Substitutions in a helical minibinder against a DUF5655 domain-containing protein

The site on this DUF5655 domain-containing protein poses a problem of mixed chemistry. Its helices present leucine, valine and phenylalanine side chains among charged and polar ones, so a binder has to cover nonpolar surface without stranding groups that need water or a partner. The binder is a 64-residue minibinder with two helices. All structures and effects on binding here are computed predictions, and none is measured.

Target sequence: MSDLPPQEQDLDALAASLRADASDIGVFFQVLAAKLSDAMPGAVDLEREGGLFKKDHPVKKISLRAGDDVFEAELRHGAVASRHAHAVRGITLRSEELDFQAWLRALLGVLQSRAQSSAEASAALRSLVT

Starting binder sequence: DEEEEEEEAEEAARRFAELIERLFEELDRLAESGNPNPEVVAQIRFQLQIAYILFAEAIEELEQ

The two are predicted to dock like this:
């Protein structure tokens, strides 16, 4: 099964397979939240579900600030509502709703652009692929 | 400097392609073990999704 190296067609099939498994979106969201929060504790805020009497409190919303970029993603009914905003001193200048895949690409792009000047951004990128 | 950016994108593409190959091999090994830990599988699938995005971005930068 490993006669050939990965190719563009194989990667497209992988991406399609990963997206088609809707039951994994919740698991993916929890792993993402944990890795970002561990790597960027001062820049990430997590909002969790549940009341005082529930045993499990899964992450419902991720909020991340990287400089002037604000990334928010909220798990709703098996889907993720995602937003990328630019804010200065807490004042939002621009805001854009994105589908979750585009949101991830934007987040990774901002982390990559900041990695040389931010130890937290560098640590987050390493955490996401480790 | 355009040459430095191209070299960085090429290195990134190679690094993530190698990571993707290693992650697939790990999944195959776990599947052959017969009873893989679901948390380990979830971590590897997460890493594959992130690595795919980063690889695709590096390739797009080289083609643009």
């Amino acid at each position: 099964m490993s006669d050939l190296p990965p190719q563009e067609q194989d990667l497209d099939a992988l991406a399609a397979s990963l997206r088609a498994d809707a039951s994994d979106i919740g698991v993916f969201f929890q792993v993402l939240a944990a890795k970002l929060s561990d790597a960027m504790p001062g820049a990430v805020d997590l909002e969790r579900e549940g009341g005082l009497f529930k045993k499990d409190h899964p992450v419902k919303k991720i909020s991340l600030r990287a400089g002037d970029d604000v990334f928010e993603a909220e798990l709703r009914h098996g889907a993720v509502a995602s937003r990328h905003a630019h804010a200065v001193r807490g004042i939002t200048l621009r805001s854009e709703e994105l589908d979750f895949q585009a949101w991830l690409r934007a987040l990774l792009g901002v982390l990559q652009s900041r990695a040389q000047s931010s130890a937290e951004a560098s640590a987050a990128l390493r955490s996401l692929v480790t | 400097d355009e040459e430095e950016e191209e070299e960085e994108a090429e290195e990134a593409a190679r690094r993530f392609a190698e990571l993707i190959e290693r992650l697939f091999e790990e999944l195959d090994r776990l599947a052959e073990s017969g009873n893989p830990n679901p948390e380990v599988v979830a971590q590897i699938r997460f890493q594959l999704q992130i690595a795919y995005i980063l690889f695709a971005e590096a390739i797009e930068e080289l083609e643009q």

In the starting model, the binder's second helix lies against target F28, V31, L32, L104, L108 and L128, with salt bridges on either side. Each variant is made from the running best and compared with it.

The first variant is E21V+Q49H. Binder E21, on the first helix, rests against target P6, and Q49, on the second, contacts target L18 and F28. The pair is predicted to improve binding and becomes the running best. V21 has no steady target contact, while H49 keeps the contact with F28 and forms a hydrogen bond to target Q101. A ring that can both lie against nonpolar surface and hydrogen-bond plausibly suits this spot, but the two substitutions arrive together and neither can take the credit alone.

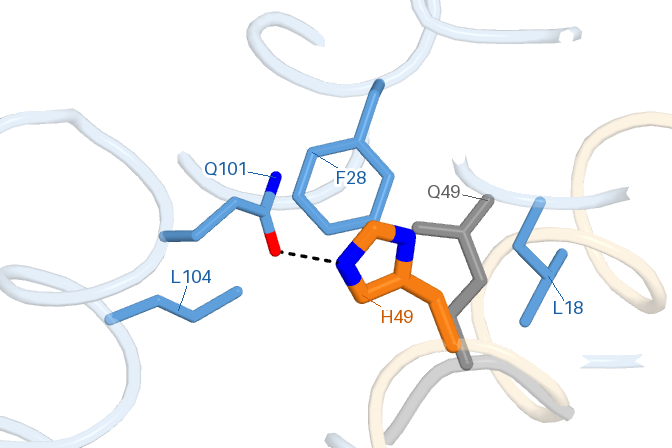
Q49H with target L18, F28, Q101 and L104; in the close-ups the old side chain is gray, the new one orange and the target's residues blue. Only one of the repeated predictions is pictured each time, with dashes for its possible hydrogen bonds; some don't hold up in repeat predictions, and the text doesn't count them.

V21H changes the newly placed valine, which makes no lasting contact with the target. Predicted affinity is about the same, and V21 stays. The histidine finds no partner either, although binder H49 picks up target L18. Position 21 appears to have little part in the interface with either residue.

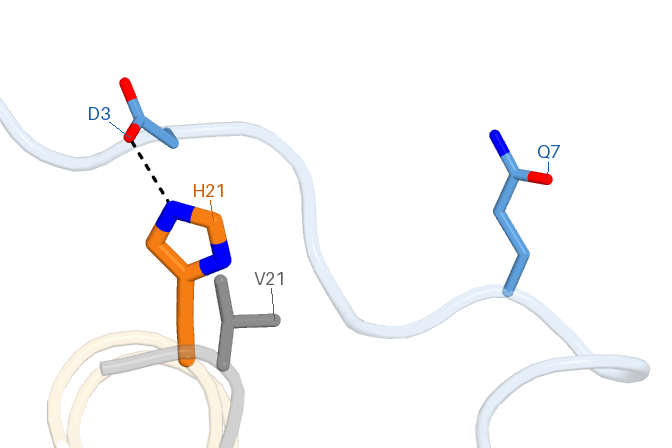
V21H with target D3 and Q7.

E57L replaces a second-helix glutamate that lies against target R105. The variant is predicted to bind better, and L57 is carried forward. Leucine keeps the R105 contact and also reaches target L108. Elsewhere, binder R45 trades its salt bridge with target D21 for a hydrogen bond to target S17, and H49 touches L18. Arginine has a hydrocarbon stem beneath its charged tip, and together with L108 that stem probably offers a better surface for leucine than for a carboxylate.

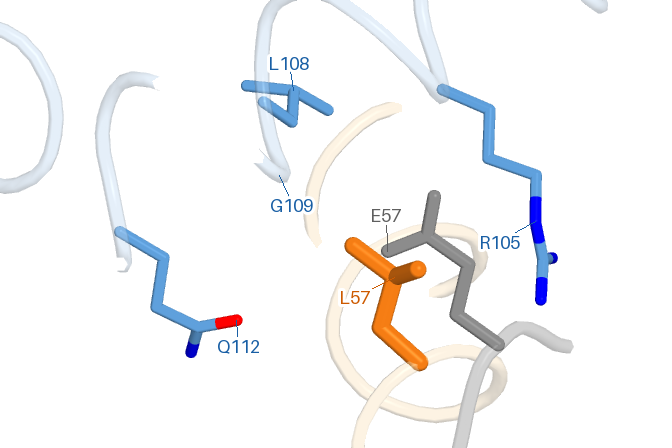
E57L with target R105, L108, G109 and Q112.

In I20D+Y52F, the outgoing residues are I20 on the first helix, which contacts target P6, and Y52 on the second, which contacts target L11. Predicted affinity is far lower, and the pair is dropped. The model cannot place this binder with confidence, so there are no new contacts to interpret. Aspartate puts a charge where a nonpolar residue was and is a poor helix former, while phenylalanine removes a hydroxyl. The variant does not separate these effects.

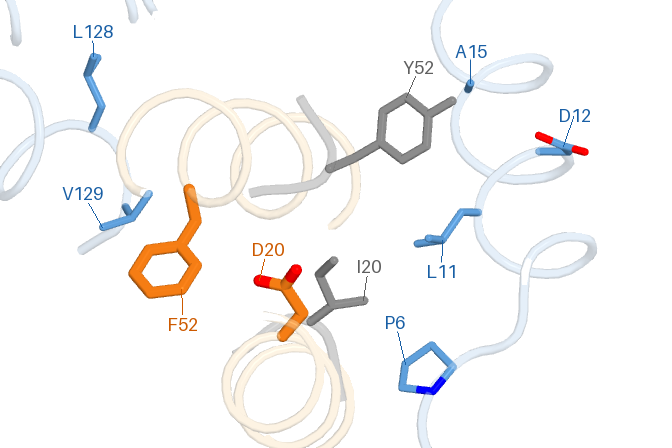
An overlay of I20D+Y52F with target P6, L11, D12, A15, L128 and V129.

Y52K changes the same tyrosine by itself, taking away the ring that sits on target L11. It is predicted to improve binding and joins the running best. K52 has no steady target contact, and the binder shifts on the target: R45 loses its hydrogen bond to S17, and binder L48 and H49 leave target L14 and L18. These losses do not explain the gain, though the shifted arrangement may seat the second helix better. The tyrosine is evidently dispensable, which casts some suspicion on I20D in the previous pair.

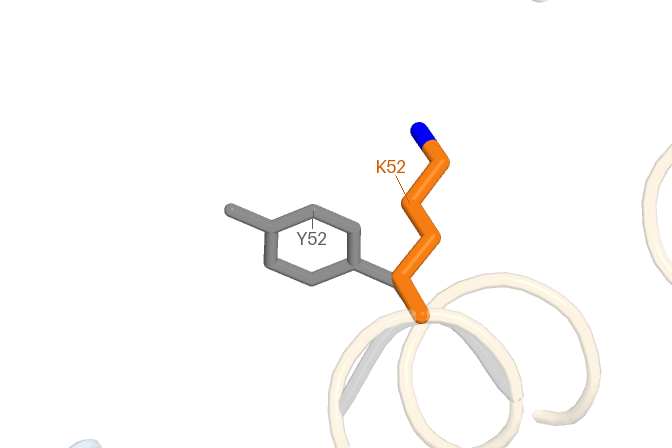
An overlay of Y52K, with no target residue near enough to draw.

F46V shortens a second-helix residue that touches target F28, V31, L32, K35 and L128. This variant is predicted to bind worse, so F46 is kept. Valine still meets F28, V31 and K35 but falls short of L32 and L128, and binder L54 moves from target L108 to L125. The likely cost is a partly empty hydrophobic pocket that the phenyl ring had filled.

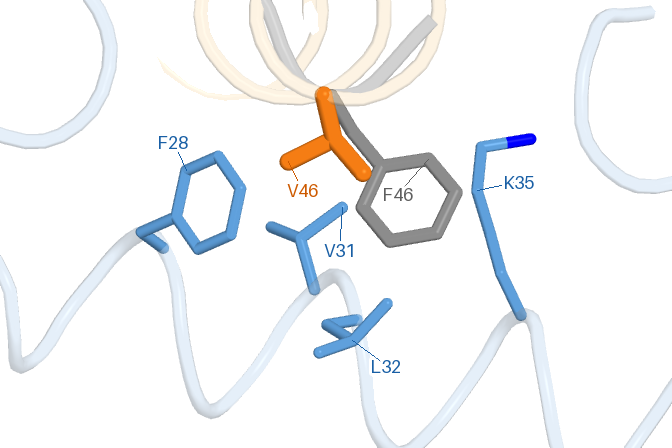
An overlay of F46V with target F28, V31, L32 and K35.

A56Q lengthens a second-helix alanine that only grazes target R105. Predicted binding is essentially unchanged, and the alanine remains. Glutamine brushes R105 just as lightly, suggesting that its extra atoms point mostly into solvent.

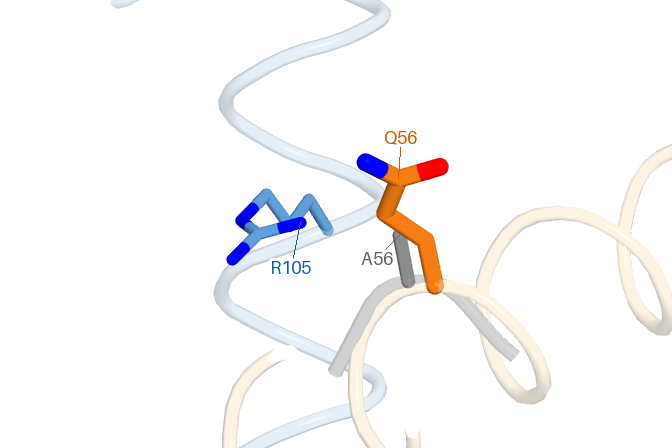
A56Q with target R105.

E63Q neutralizes a glutamate near the binder's C-terminus that has no regular partner on the target. The prediction hardly moves, and the substitution is not adopted. Q63 also stays clear of the target, so the charge here seems to matter little.

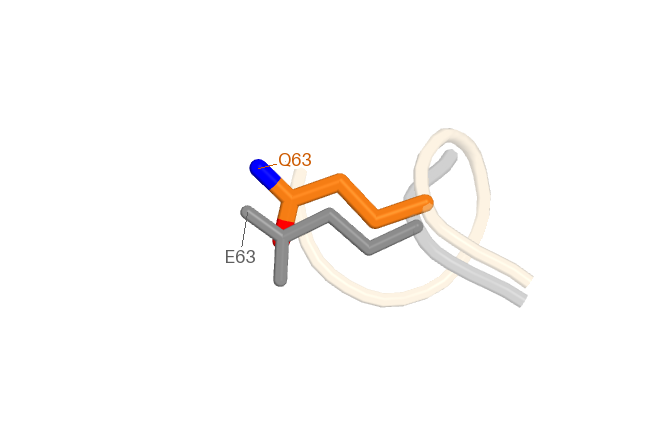
E63Q, with no target residue near enough to draw.

L57A trims the leucine that covers target R105 and L108. The variant is predicted to bind far worse and is set aside. Alanine keeps only a glancing contact with R105. Binder L19, Q47 and I50 also lose their packing against target V129, while binder V41 gains target L18. Such distant changes suggest that L57 helps set how the whole helix lies, in addition to covering its own patch.

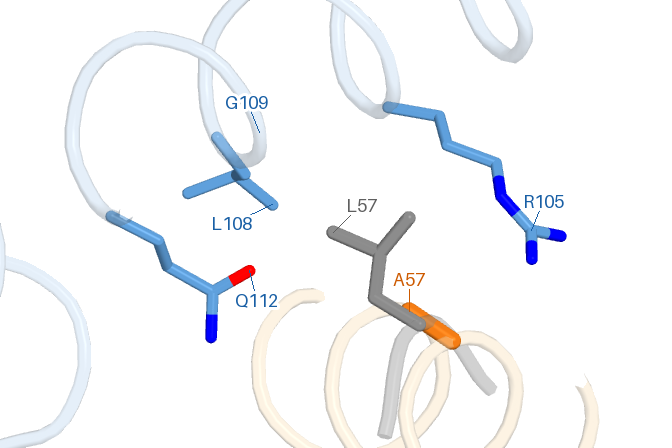
L57A with target R105, L108, G109 and Q112.

A58T alters the next residue along the helix, an alanine with no persistent target contact. Predicted affinity stays level, and A58 is retained. Threonine just reaches target Q112, a touch at the rim that probably buries too little surface to count.

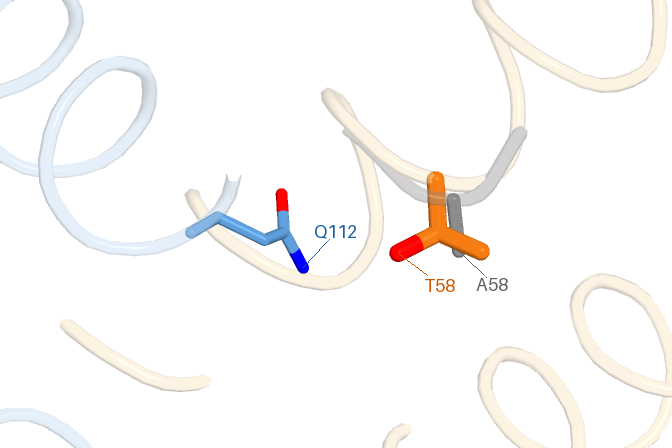
An overlay of A58T with target Q112.

L54I exchanges a second-helix leucine, in contact with target L108, for its isomer. Predicted affinity is far lower, and leucine stays. Isoleucine only skims target L108, Q112 and V129. Binder F16 replaces L19 against V129, and V41 meets target L18. Since size and hydrophobicity are nearly unchanged, shape is the likely cause: isoleucine branches next to the backbone and may be unable to put its bulk against L108 as leucine does.

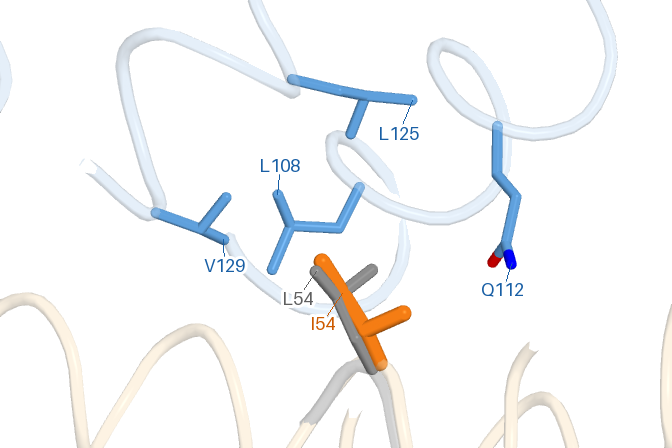
L54I with target L108, Q112, L125 and V129.

A42I enlarges an alanine early in the second helix that lightly touches target V27. The variant is predicted to bind about as well as the running best, which is left as it is. Isoleucine makes a fuller contact with V27, and binder V41 meets target L18. Extra nonpolar contact at this edge seems to be tolerated without adding much.

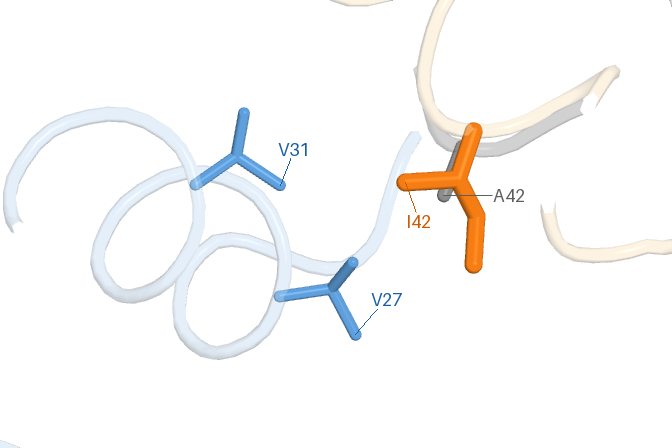
A42I with target V27 and V31.

L27N replaces a first-helix leucine that has no steady contact with the target. It is predicted to impair binding and is not kept. Asparagine makes no such contact either, yet the binder's position shifts. Direct contacts do not account for the result. Leucine may help hold the binder's two helices together, a job for which the polar, weakly helix-forming asparagine is poorly suited.

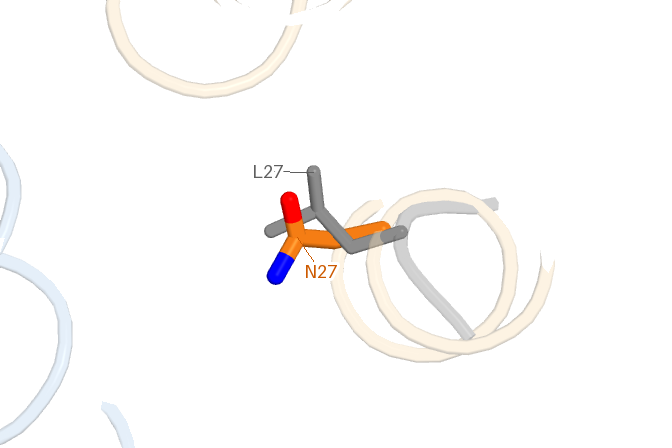
An overlay of L27N, with no target residue near enough to draw.

F46A removes the whole ring from among target F28, V31, L32, K35 and L128. Predicted affinity is lower, and F46 again stays. Alanine reaches only F28 and V31. Binder I50 gains target F28, L54 gains L125 and V41 gains L18, but these additions apparently do not make up for the ring. Valine and alanine both lose L32 and L128, consistent with a pocket that needs a large side chain.

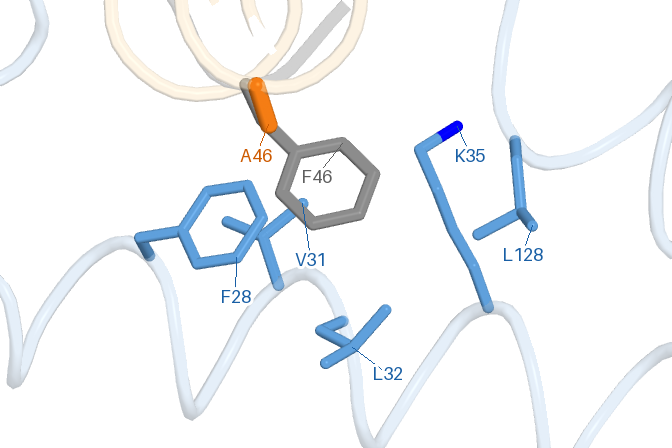
F46A with target F28, V31, L32, K35 and L128.

L57Q puts a polar residue of similar size in place of the leucine on target R105 and L108. It is predicted to bind worse, and L57 is retained. Glutamine hydrogen-bonds to the backbone of R105 but leaves L108, and binder E60 loses its salt bridge with R105. Binder L54 picks up target Q112, and V41 picks up L18. Leucine is now favored over glutamate, alanine and glutamine, and it alone packs against L108, which suggests that this position needs both reach and a nonpolar tip.

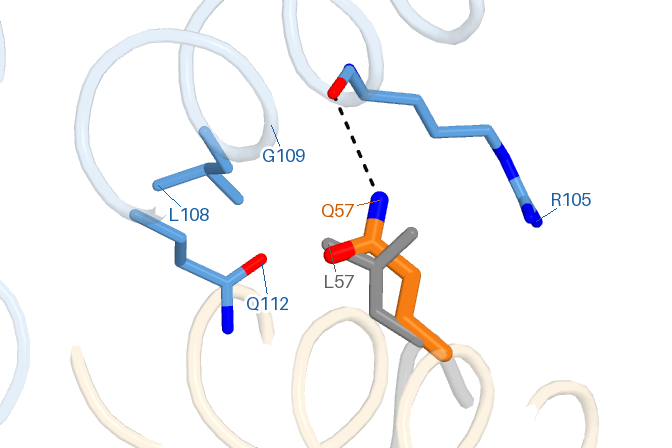
L57Q with target R105, L108, G109 and Q112.

P36M+I50V changes a proline in the binder's connecting loop, without steady target contact, and a second-helix isoleucine that touches target L108, L128 and V129. The pair is predicted to impair binding severely and is discarded. No reliable bound arrangement emerges. Valine may leave a gap in the middle of the interface, or losing proline may loosen the turn between the helices, and the two cannot be told apart here.

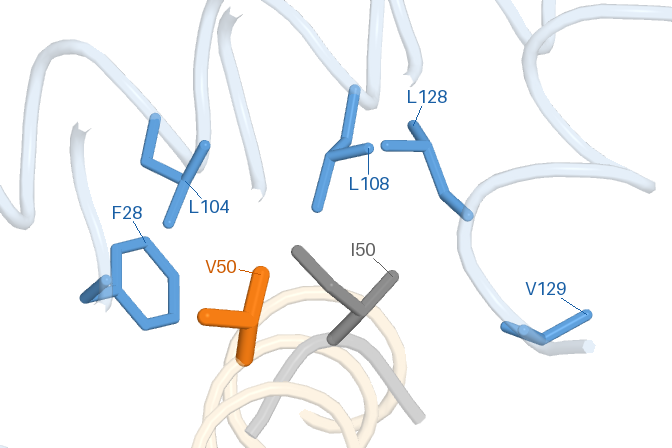
An overlay of I50V with target F28, L104, L108, L128 and V129.

H49Y enlarges the ring that lies on target F28 and hydrogen-bonds to target Q101. Predicted affinity is lower, so histidine remains. Tyrosine contacts target L18, F28 and L104 but gives up the bond to Q101. The wider nonpolar contact apparently does not repay that loss, or the larger ring may crowd the site.

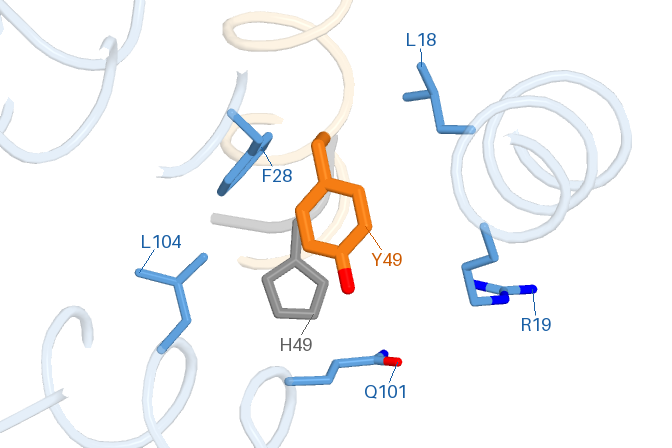
H49Y with target L18, R19, F28, Q101 and L104.

F55L+E61K alters two second-helix residues, neither of which holds a target contact in the running best. Predicted binding is much the same, and the pair is not taken up. L55 stays off the target, K61 grazes target Q112, and binder V41 meets target L18. Both positions seem peripheral, although opposing effects could cancel.

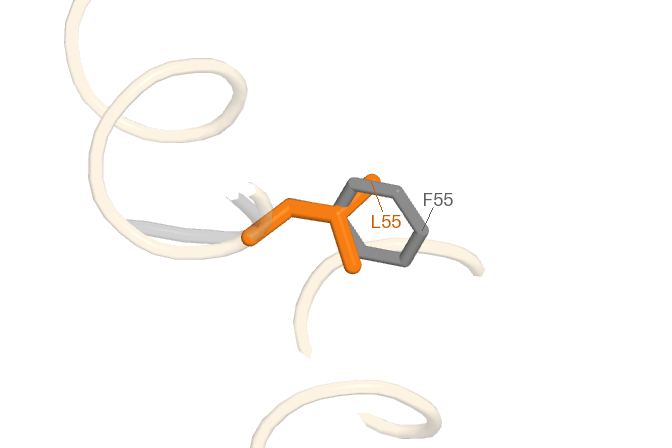
F55L+E61K, with no target residue near enough to draw.

The best design overall is E21V+Q49H+Y52K+E57L. It is predicted to bind far better than the starting binder, and its interface is modelled with confidence.

Final binder sequence: DEEEEEEEAEEAARRFAELIVRLFEELDRLAESGNPNPEVVAQIRFQLHIAKILFALAIEELEQ

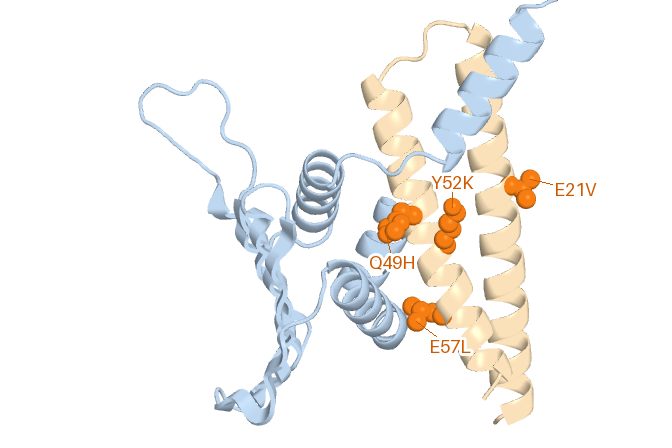
The final complex, with the target pale blue, the binder pale orange and the side chains that differ from the start as orange spheres.

For this target, the predictions favor a continuous nonpolar stripe along the binder's second helix. Binder position 46 wants a large side chain such as phenylalanine to fill the pocket formed by target F28, V31, L32, K35 and L128. Positions 54 and 57 want leucine against target L108, with 57 also covering R105. Binder I50 and I53 fill the middle of the stripe, and L19 adds a contact with target V129, though none of these three is tested alone.

Polar partners border the stripe. Histidine is favored over tyrosine at binder position 49, where it bonds to target Q101. The final model also pairs binder R45 with target D21, Q47 with the backbone of target T130, and E60 with target R105, all without a direct test. Lysine is favored over tyrosine at 52 despite making no steady contact, while the substitutions tried at 42, 55, 56, 58, 61 and 63 change little, as does histidine for valine at 21.

The predictions argue against small residues at 46 or 57, polar residues at 57, isoleucine at 54 and asparagine at 27, as well as the pairs I20D+Y52F and P36M+I50V. They favor a close fit along the central stripe over additional contacts at its rim.